Scientist: The target is a GIY-YIG domain-containing protein from Candidatus Marinimicrobia: MKQGVVYILECSNGSFYTGVTNNLEERLNLHQRGLASKFTAGHRPVKLVWNSDEMNIDDTILLEKQIKGWRGEKKLALINEEYEKLPELARRYSFKNLNLSS

The starting nanobody, numbered sequentially along its chain, is: QVQLQESGGGLVQAGGSLRLSCKASGIILSDYETTWYRQAPGKERELVALINREGDGNTVDSVKGRFTISRDNVQNTVYLEMNNLKPEDTAVYYCNAKSLLGLENYWGQGTQVTVSS

Here is the predicted structure of the unmutated complex.
């Protein structure tokens, strides 16, 4: 089964970048080298602040698109793993193996 | 059938310019992350430039300011504009198109760039 991961980077200016990958370590290296995106290249260093479990490709793409459309408060809730504030995710996606405080 | 065809290589004097093209058939390059790699004899293939699906083009530090990657969505072609060429830029240049999650990975056959002093 082919799998993907959604991730969020915090940029040096405090903004967030959302992306998808099948190899998180490799993708982070590209961002730190300024190769992956003009946005993150201009606001390095970047820091991984959240990532999903591995998911099927279709769900990975849908989740990335959903998160990109969110305002900062919903992104912060996700980064802080406050999944009770994000019921639309709990019904659709499983976040097994995430480090939850409950 | 997916095919990437590089062109535009050749022999050029140091300080000169070349524009490489990577024309695709069978895929739409704006759905892919396109990378130029180069490989000199006896060396490992190295990444030179990357343009993402959104059209953000970036180059590695060793060629920054001299090379520019771009994409023409109408012609379905990615370019590498190379200026102020140096003998150390001599290599076979390869175009690579990779889908967002890496499931599709296509390579061209390469085009030789030779920079003489």
């Amino acid at each position: 089964m082919k799998q993907g991961v959604v991730y969020i980077l915090e940029c040096s200016n405090g903004s967030f970048y959302t992306g998808v990958t099948n190899n998180l370590e490799e993708r982070l290296n590209l961002h730190q080298r300024g190769l992956a995106s003009k946005f993150t290249a201009g606001h390095r260093p970047v820091k991984l602040v959240w990532n999903s479990d591995e998911m099927n490709i279709d769900d990975t793409i849908l989740l990335e698109k959903q998160i990109k459309g969110w305002r900062g408060e919903k992104k912060l809730a996700l980064i802080n793993e406050e999944y009770e504030k994000l019921p639309e995710l709990a019904r659709r996606y499983s976040f097994k193996n995430l480090n939850l405080s409950s | 059938q997916v095919q990437l065809q590089e062109s535009g290589g050749g022999l050029v004097q140091a300080g000169g310019s070349l524009r490489l093209s990577c024309k695709a058939s069978g895929i739409i390059l704006s759905d892919y992350e396109t990378t130029w790699y180069r490989q000199a004899p006896g060396k490992e293939r190295e990444l030179v430039a990357l343009i993402n699906r959104e059209g953000d083009g970036n180059t590695v530090d060793s060629v920054k300011g001299r090379f520019t990657i771009s994409r023409d969505n109408v012609q379905n072609t990615v370019y590498l504009e190379m200026n102020n060429l140096k003998p150390e830029d001599t290599a076979v240049y390869y175009c690579n198109a990779k889908s967002l999650l890496g499931l599709e990975n296509y390579w061209g056959q390469g085009t030789q760039v030779t920079v003489s002093s």

All structures and outcomes here are predictions, with no measurements of binding behind them.

What does the first mutant, T59I/L103H, do?

Colleague: It is predicted to be neutral. In the binder's CDR3, histidine at 103 rests against the target's K2 and I57, just as leucine does. Position 59, in CDR2, only grazes the target's L35 with either side chain. The starting sequence remains the working design.

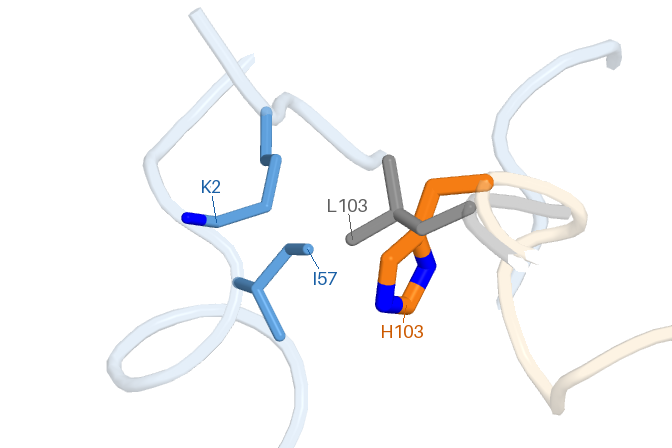
L103H is shown beside target K2 and I57, with the old side chain gray, the new one orange and the target's residues blue. The close-ups each come from a single predicted structure, whose polar contacts are dashed; only those that persist from model to model count as bonds in the text.

Scientist: What about L50V/L103W, in CDR2 and CDR3?

Colleague: The predicted effect is positive, and this becomes the working design. Tryptophan keeps the contact with target K2, trades I57 for N22, and hydrogen-bonds to the backbone of Q3, which a leucine side chain cannot do. The smaller valine at 50 still brushes target L35 but no longer reaches L30. Elsewhere, binder L101 gains a backbone-to-backbone hydrogen bond with target N22, while binder N52 loses its bond to the backbone of target A36. The two replacements arrive together, so neither can take the credit alone.

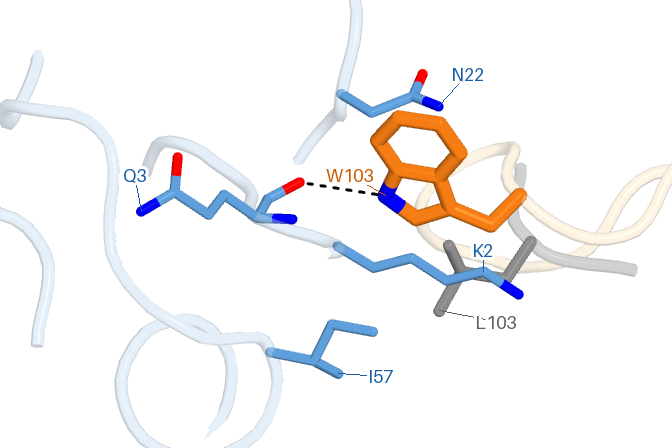
L103W is shown with target K2, Q3, N22 and I57.

Scientist: How does L101M, in CDR3, fare?

Colleague: It is predicted to be strongly deleterious. The leucine nestles among the target's V20, T21, I57 and I61, while its backbone hydrogen-bonds to N22. With methionine, the binder cannot be placed reliably on the target. Both side chains are hydrophobic, so this patch probably prefers leucine's compact, branched shape. L101 stays.

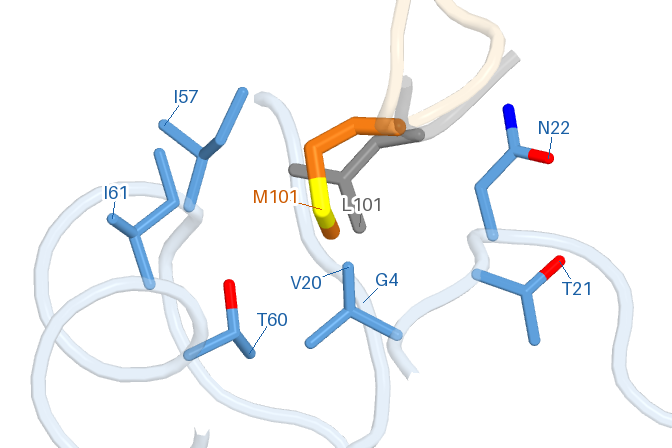
L101M is shown among target G4, V20, T21, N22, I57, T60 and I61.

Scientist: And E33G, in CDR1?

Colleague: That has a large negative predicted effect. The binder's E33 forms a salt bridge with R27, on a target helix. Glycine removes the side chain altogether, and no convincing complex emerges, plausibly because that charge pair is gone.

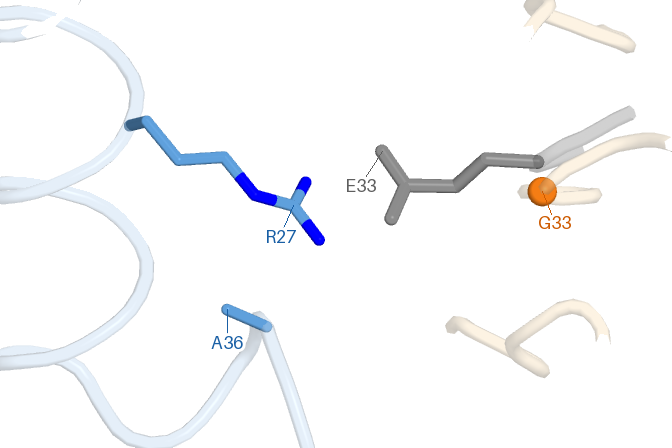
E33G is shown next to target R27 and A36.

Scientist: What happens with E33F at the same position?

Colleague: It too is predicted to be highly deleterious, leaving the binding mode uncertain. An aromatic ring can stack against arginine, but it cannot reproduce glutamate's salt bridge to target R27. Bulk apparently does not substitute for the charge.

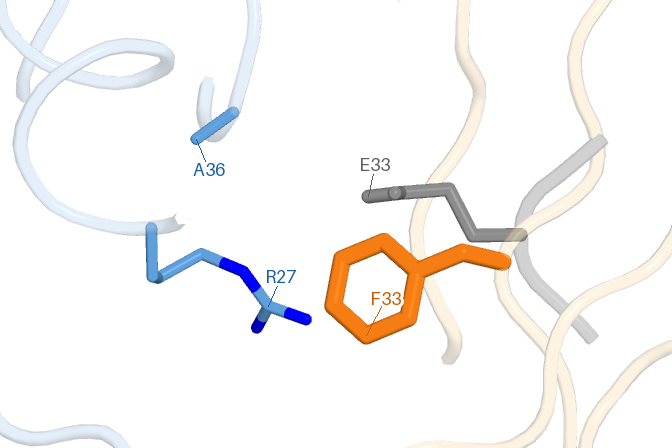
E33F is shown with target R27 and A36.

Scientist: What does G102I do in CDR3?

Colleague: The predicted effect is strongly negative. The glycine makes only glancing contact with target N22, and the mutant has no dependable placement, so contacts explain little. The loop may need glycine's backbone freedom, or lack room for a branched side chain.

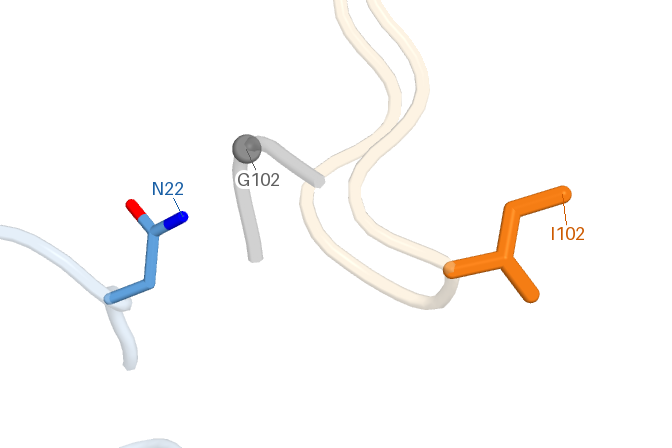
G102I is laid onto the working design's pose, near target N22.

Scientist: And a polar residue there, G102N?

Colleague: This mutant is also predicted to be severely deleterious. Asparagine could in principle hydrogen-bond with target N22, which the glycine just skims, yet no trustworthy complex results. Since polar and nonpolar replacements both suffer, size or backbone geometry seems the likelier cause.

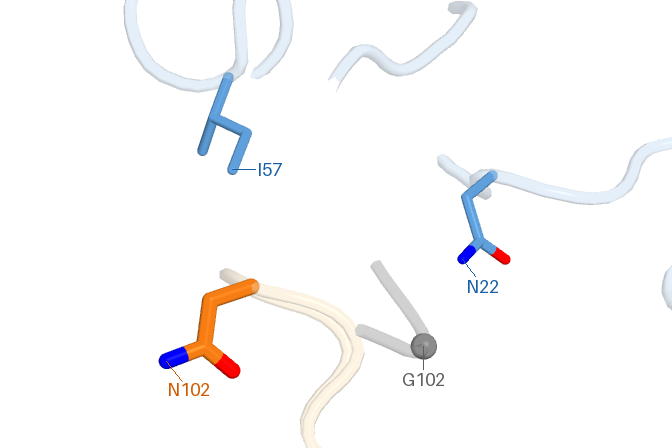
G102N is overlaid on the working design's pose, with target N22 and I57.

Scientist: How about N52K, in CDR2?

Colleague: A large negative effect is predicted. The asparagine lightly touches the target's A36 and S37, whereas the lysine mutant has no well-defined bound position. A positive charge may be unwelcome in a region flanked by the target's R27 and K38.

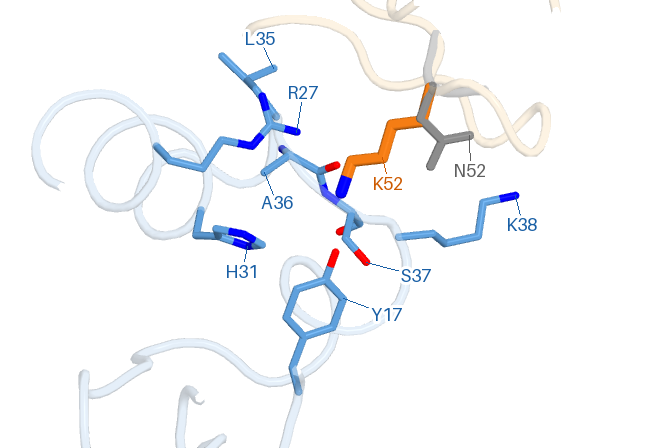
N52K is laid onto the working design's pose, among target residues including R27, L35, A36, S37 and K38.

Scientist: Back in CDR1, what comes of E33R?

Colleague: It is predicted to be strongly deleterious, with no reliable bound arrangement. The replacement puts a positive charge where glutamate pairs with target R27, presumably turning attraction into repulsion. Glycine, phenylalanine and arginine all lack the carboxylate, which is the simplest reading of their shared outcome. The working design keeps E33.

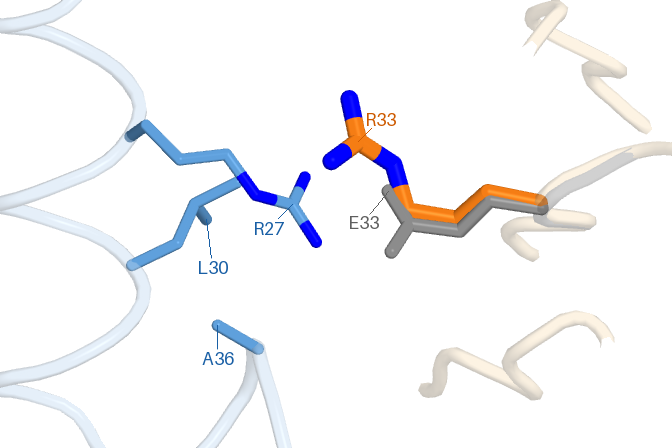
E33R is overlaid on the working design's pose, beside target R27, L30 and A36.

Scientist: What about G102A?

Colleague: Again the predicted effect is sharply negative. Adding just a methyl group beside target N22 leaves the complex unresolved. Taken with isoleucine and asparagine, this suggests that the loop between binder L101 and W103 needs a conformation or a close fit that glycine allows. A residue can matter while contributing almost no contact, and G102 is retained.

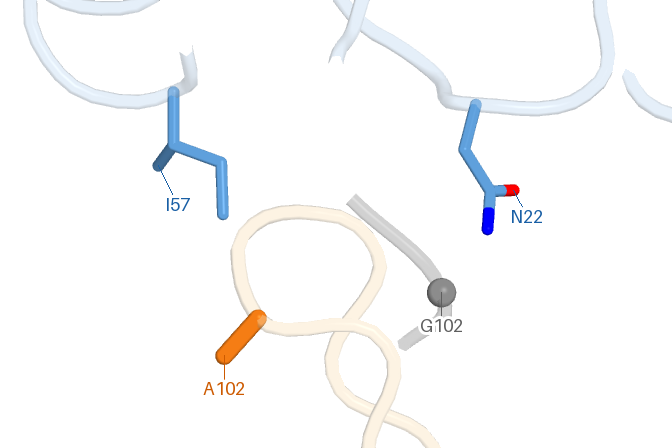
G102A is laid onto the working design's pose, with target N22 and I57.

Scientist: How does the double mutant D56N/W103L behave?

Colleague: The pair is predicted to be highly deleterious, and its placement is unreliable. In CDR2, D56 lies against target K38, and asparagine removes a negative charge beside that lysine. W103 lies against target K2 and N22 and bonds to the backbone of Q3, and returning to leucine gives up both the ring and its hydrogen-bond donor. Either loss, or both, could be responsible.

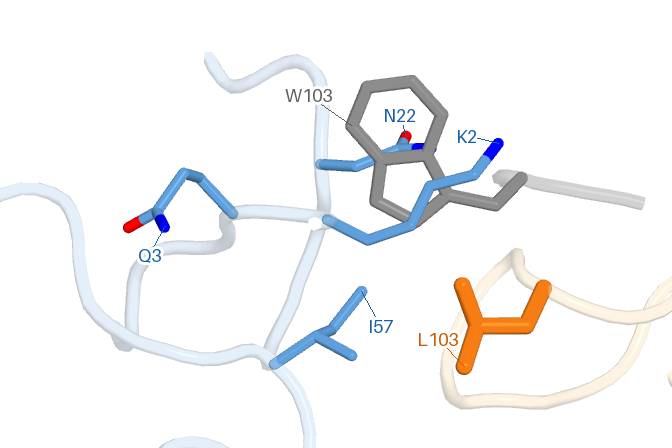
W103L is shown with target K2, Q3, N22 and I57.

Scientist: And V50W, in CDR2?

Colleague: Its predicted effect is very negative. Valine only brushes target L35, and with tryptophan no credible complex appears. Leucine and valine are both accommodated here, so the large, rigid ring probably crowds the interface or neighboring binder residues. V50 stays.

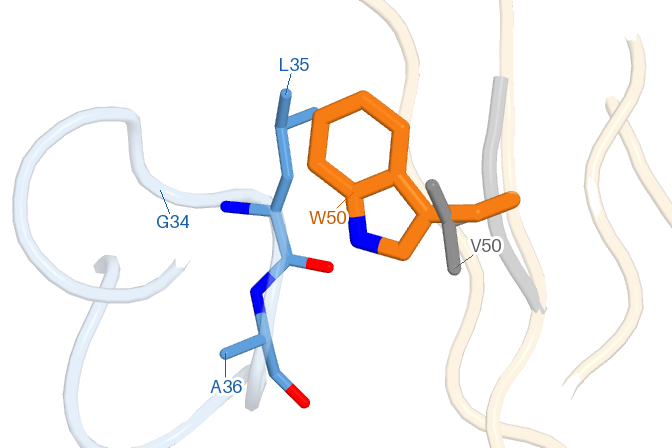
V50W is overlaid on the working design's pose, near target G34, L35 and A36.

Scientist: What does N52A/K98H do, across CDR2 and CDR3?

Colleague: It is predicted to be strongly deleterious. Alanine shortens a side chain that skims target A36 and S37. Meanwhile, binder K98 forms a salt bridge with target E26, which the shorter, mostly uncharged histidine is unlikely to maintain. That loss is a plausible cause, but the mutant gives no dependable structure, and the two replacements cannot be separated. Neither is kept.

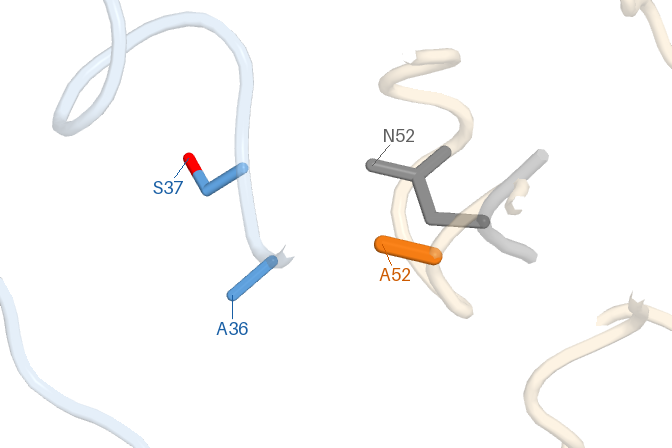
N52A is shown beside target A36 and S37.

Scientist: What about N52M?

Colleague: This one is predicted to be beneficial and becomes the working design. Where asparagine only grazes the target's A36 and S37, methionine settles against both and against L35. Two hydrogen bonds also appear, from binder N58 to the backbone of target G34, and from the backbone of binder G102 to target N22. Methionine is long and flexible like lysine but uncharged, so this target loop seems to welcome extra reach when it is nonpolar.

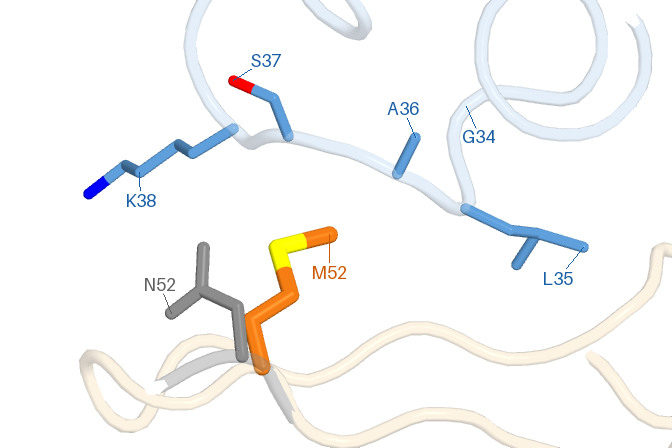
N52M is shown along target G34, L35, A36, S37 and K38.

Scientist: On that background, how does W103I fare?

Colleague: The predicted effect is strongly negative. Tryptophan now spreads across the target's K2, Q3, N22 and I57 and retains its hydrogen bond to the Q3 backbone. Isoleucine offers less surface and no side-chain donor, and the binder's position becomes uncertain. As a single replacement, this shows that W103 itself matters in the modelled complex, probably for more than hydrophobicity.

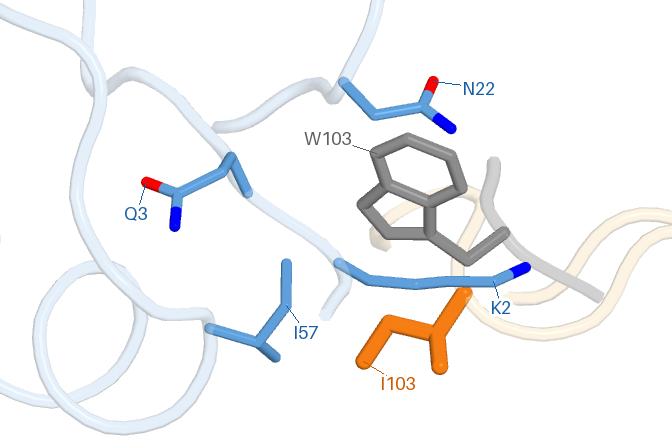
W103I is shown with target K2, Q3, N22 and I57.

Scientist: And L101N, in the same loop?

Colleague: It is predicted to be severely deleterious, yielding no convincing complex. Asparagine is roughly leucine's shape, but it brings a polar amide into the largely nonpolar patch of target V20, T21, I57 and I61. Together with the methionine result, that suggests the site needs both the shape and the hydrophobicity of leucine. L101 is kept.

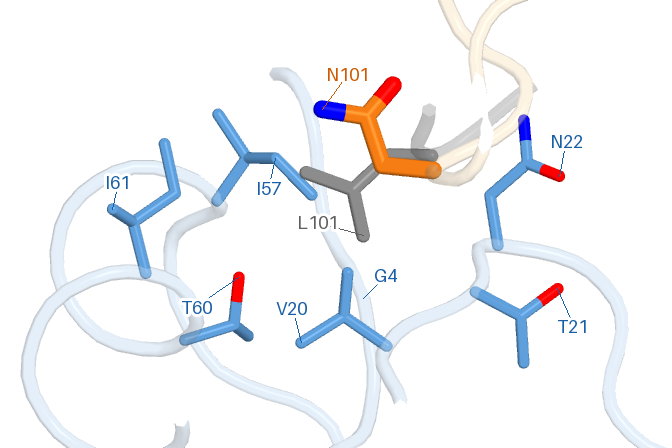
L101N is shown among target G4, V20, T21, N22, I57, T60 and I61.

Scientist: What happens with N58M, in CDR2?

Colleague: A positive effect is predicted, and the working design takes it on. Asparagine hydrogen-bonds to the backbone of target G34 and leans on L35. Methionine gives up that bond but extends across L35, S37 and K38. The binder's framework residue V60 also gains contact with target L35, although binder M52 loses its packing against target S37, and binder D56 loses a salt bridge with target K38. The broader packing appears to outweigh those losses.

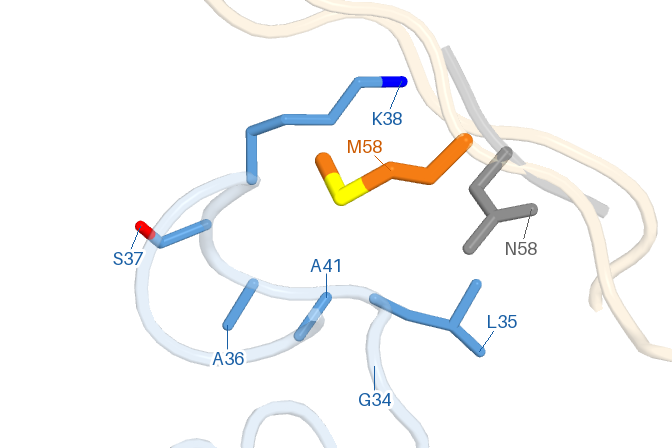
N58M is shown with target G34, L35, A36, S37, K38 and A41.

Scientist: What about its neighbor, G57D?

Colleague: It is predicted to be neutral, so the working design keeps glycine. Position 57 hydrogen-bonds to target K38 through its backbone, which either residue can do. The aspartate forms no salt bridge with that lysine, and a new contact between binder M58 and target A36 brings no clear advantage.

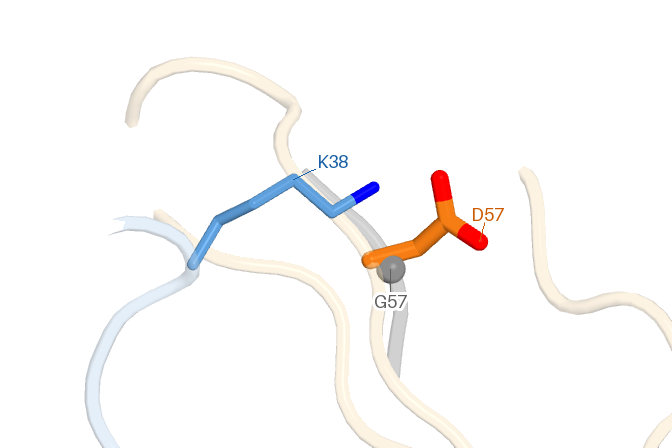
G57D is shown beside target K38.

Scientist: Which design comes out best overall?

Colleague: The one carrying L50V/N52M/N58M/L103W. Relative to the start, the predicted effect is strongly positive, and the interface is modelled with confidence. Its sequence is: QVQLQESGGGLVQAGGSLRLSCKASGIILSDYETTWYRQAPGKERELVAVIMREGDGMTVDSVKGRFTISRDNVQNTVYLEMNNLKPEDTAVYYCNAKSLLGWENYWGQGTQVTVSS

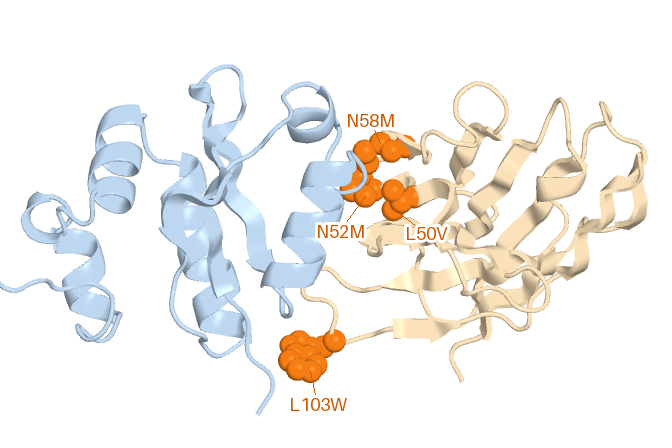
The whole final complex is shown with the target pale blue, the binder pale orange and the side chains that differ from the start as orange spheres.

Scientist: So what does this target want from a binder?

Colleague: The predictions favor two packed patches and a charge pair. In CDR3, they favor leucine at 101, fitted against the target's V20, T21, I57, T60 and I61, with its backbone bonded to N22. Beside it, binder L100 covers target V20, position 102 stays glycine, and tryptophan at 103 spans target K2, Q3, N22 and I57 while bonding to the Q3 backbone.

The second patch is the target's stretch from L35 to K38, where mostly nonpolar side chains are preferred. The binder's V50 and framework residues L47 and V60 gather around target L35, methionine at 52 meets A36, and methionine at 58 lies over L35, S37 and K38. Binder D56 and the backbone at 57 also engage that lysine. In CDR1, glutamate at 33 supplies the salt bridge to target R27.

The predictions argue against removing or reversing that charge, adding a side chain at 102, and using methionine or asparagine at 101, isoleucine at 103, tryptophan at 50 or lysine at 52. D56N/W103L and N52A/K98H are disfavored too, though the evidence applies only to each pair as a whole.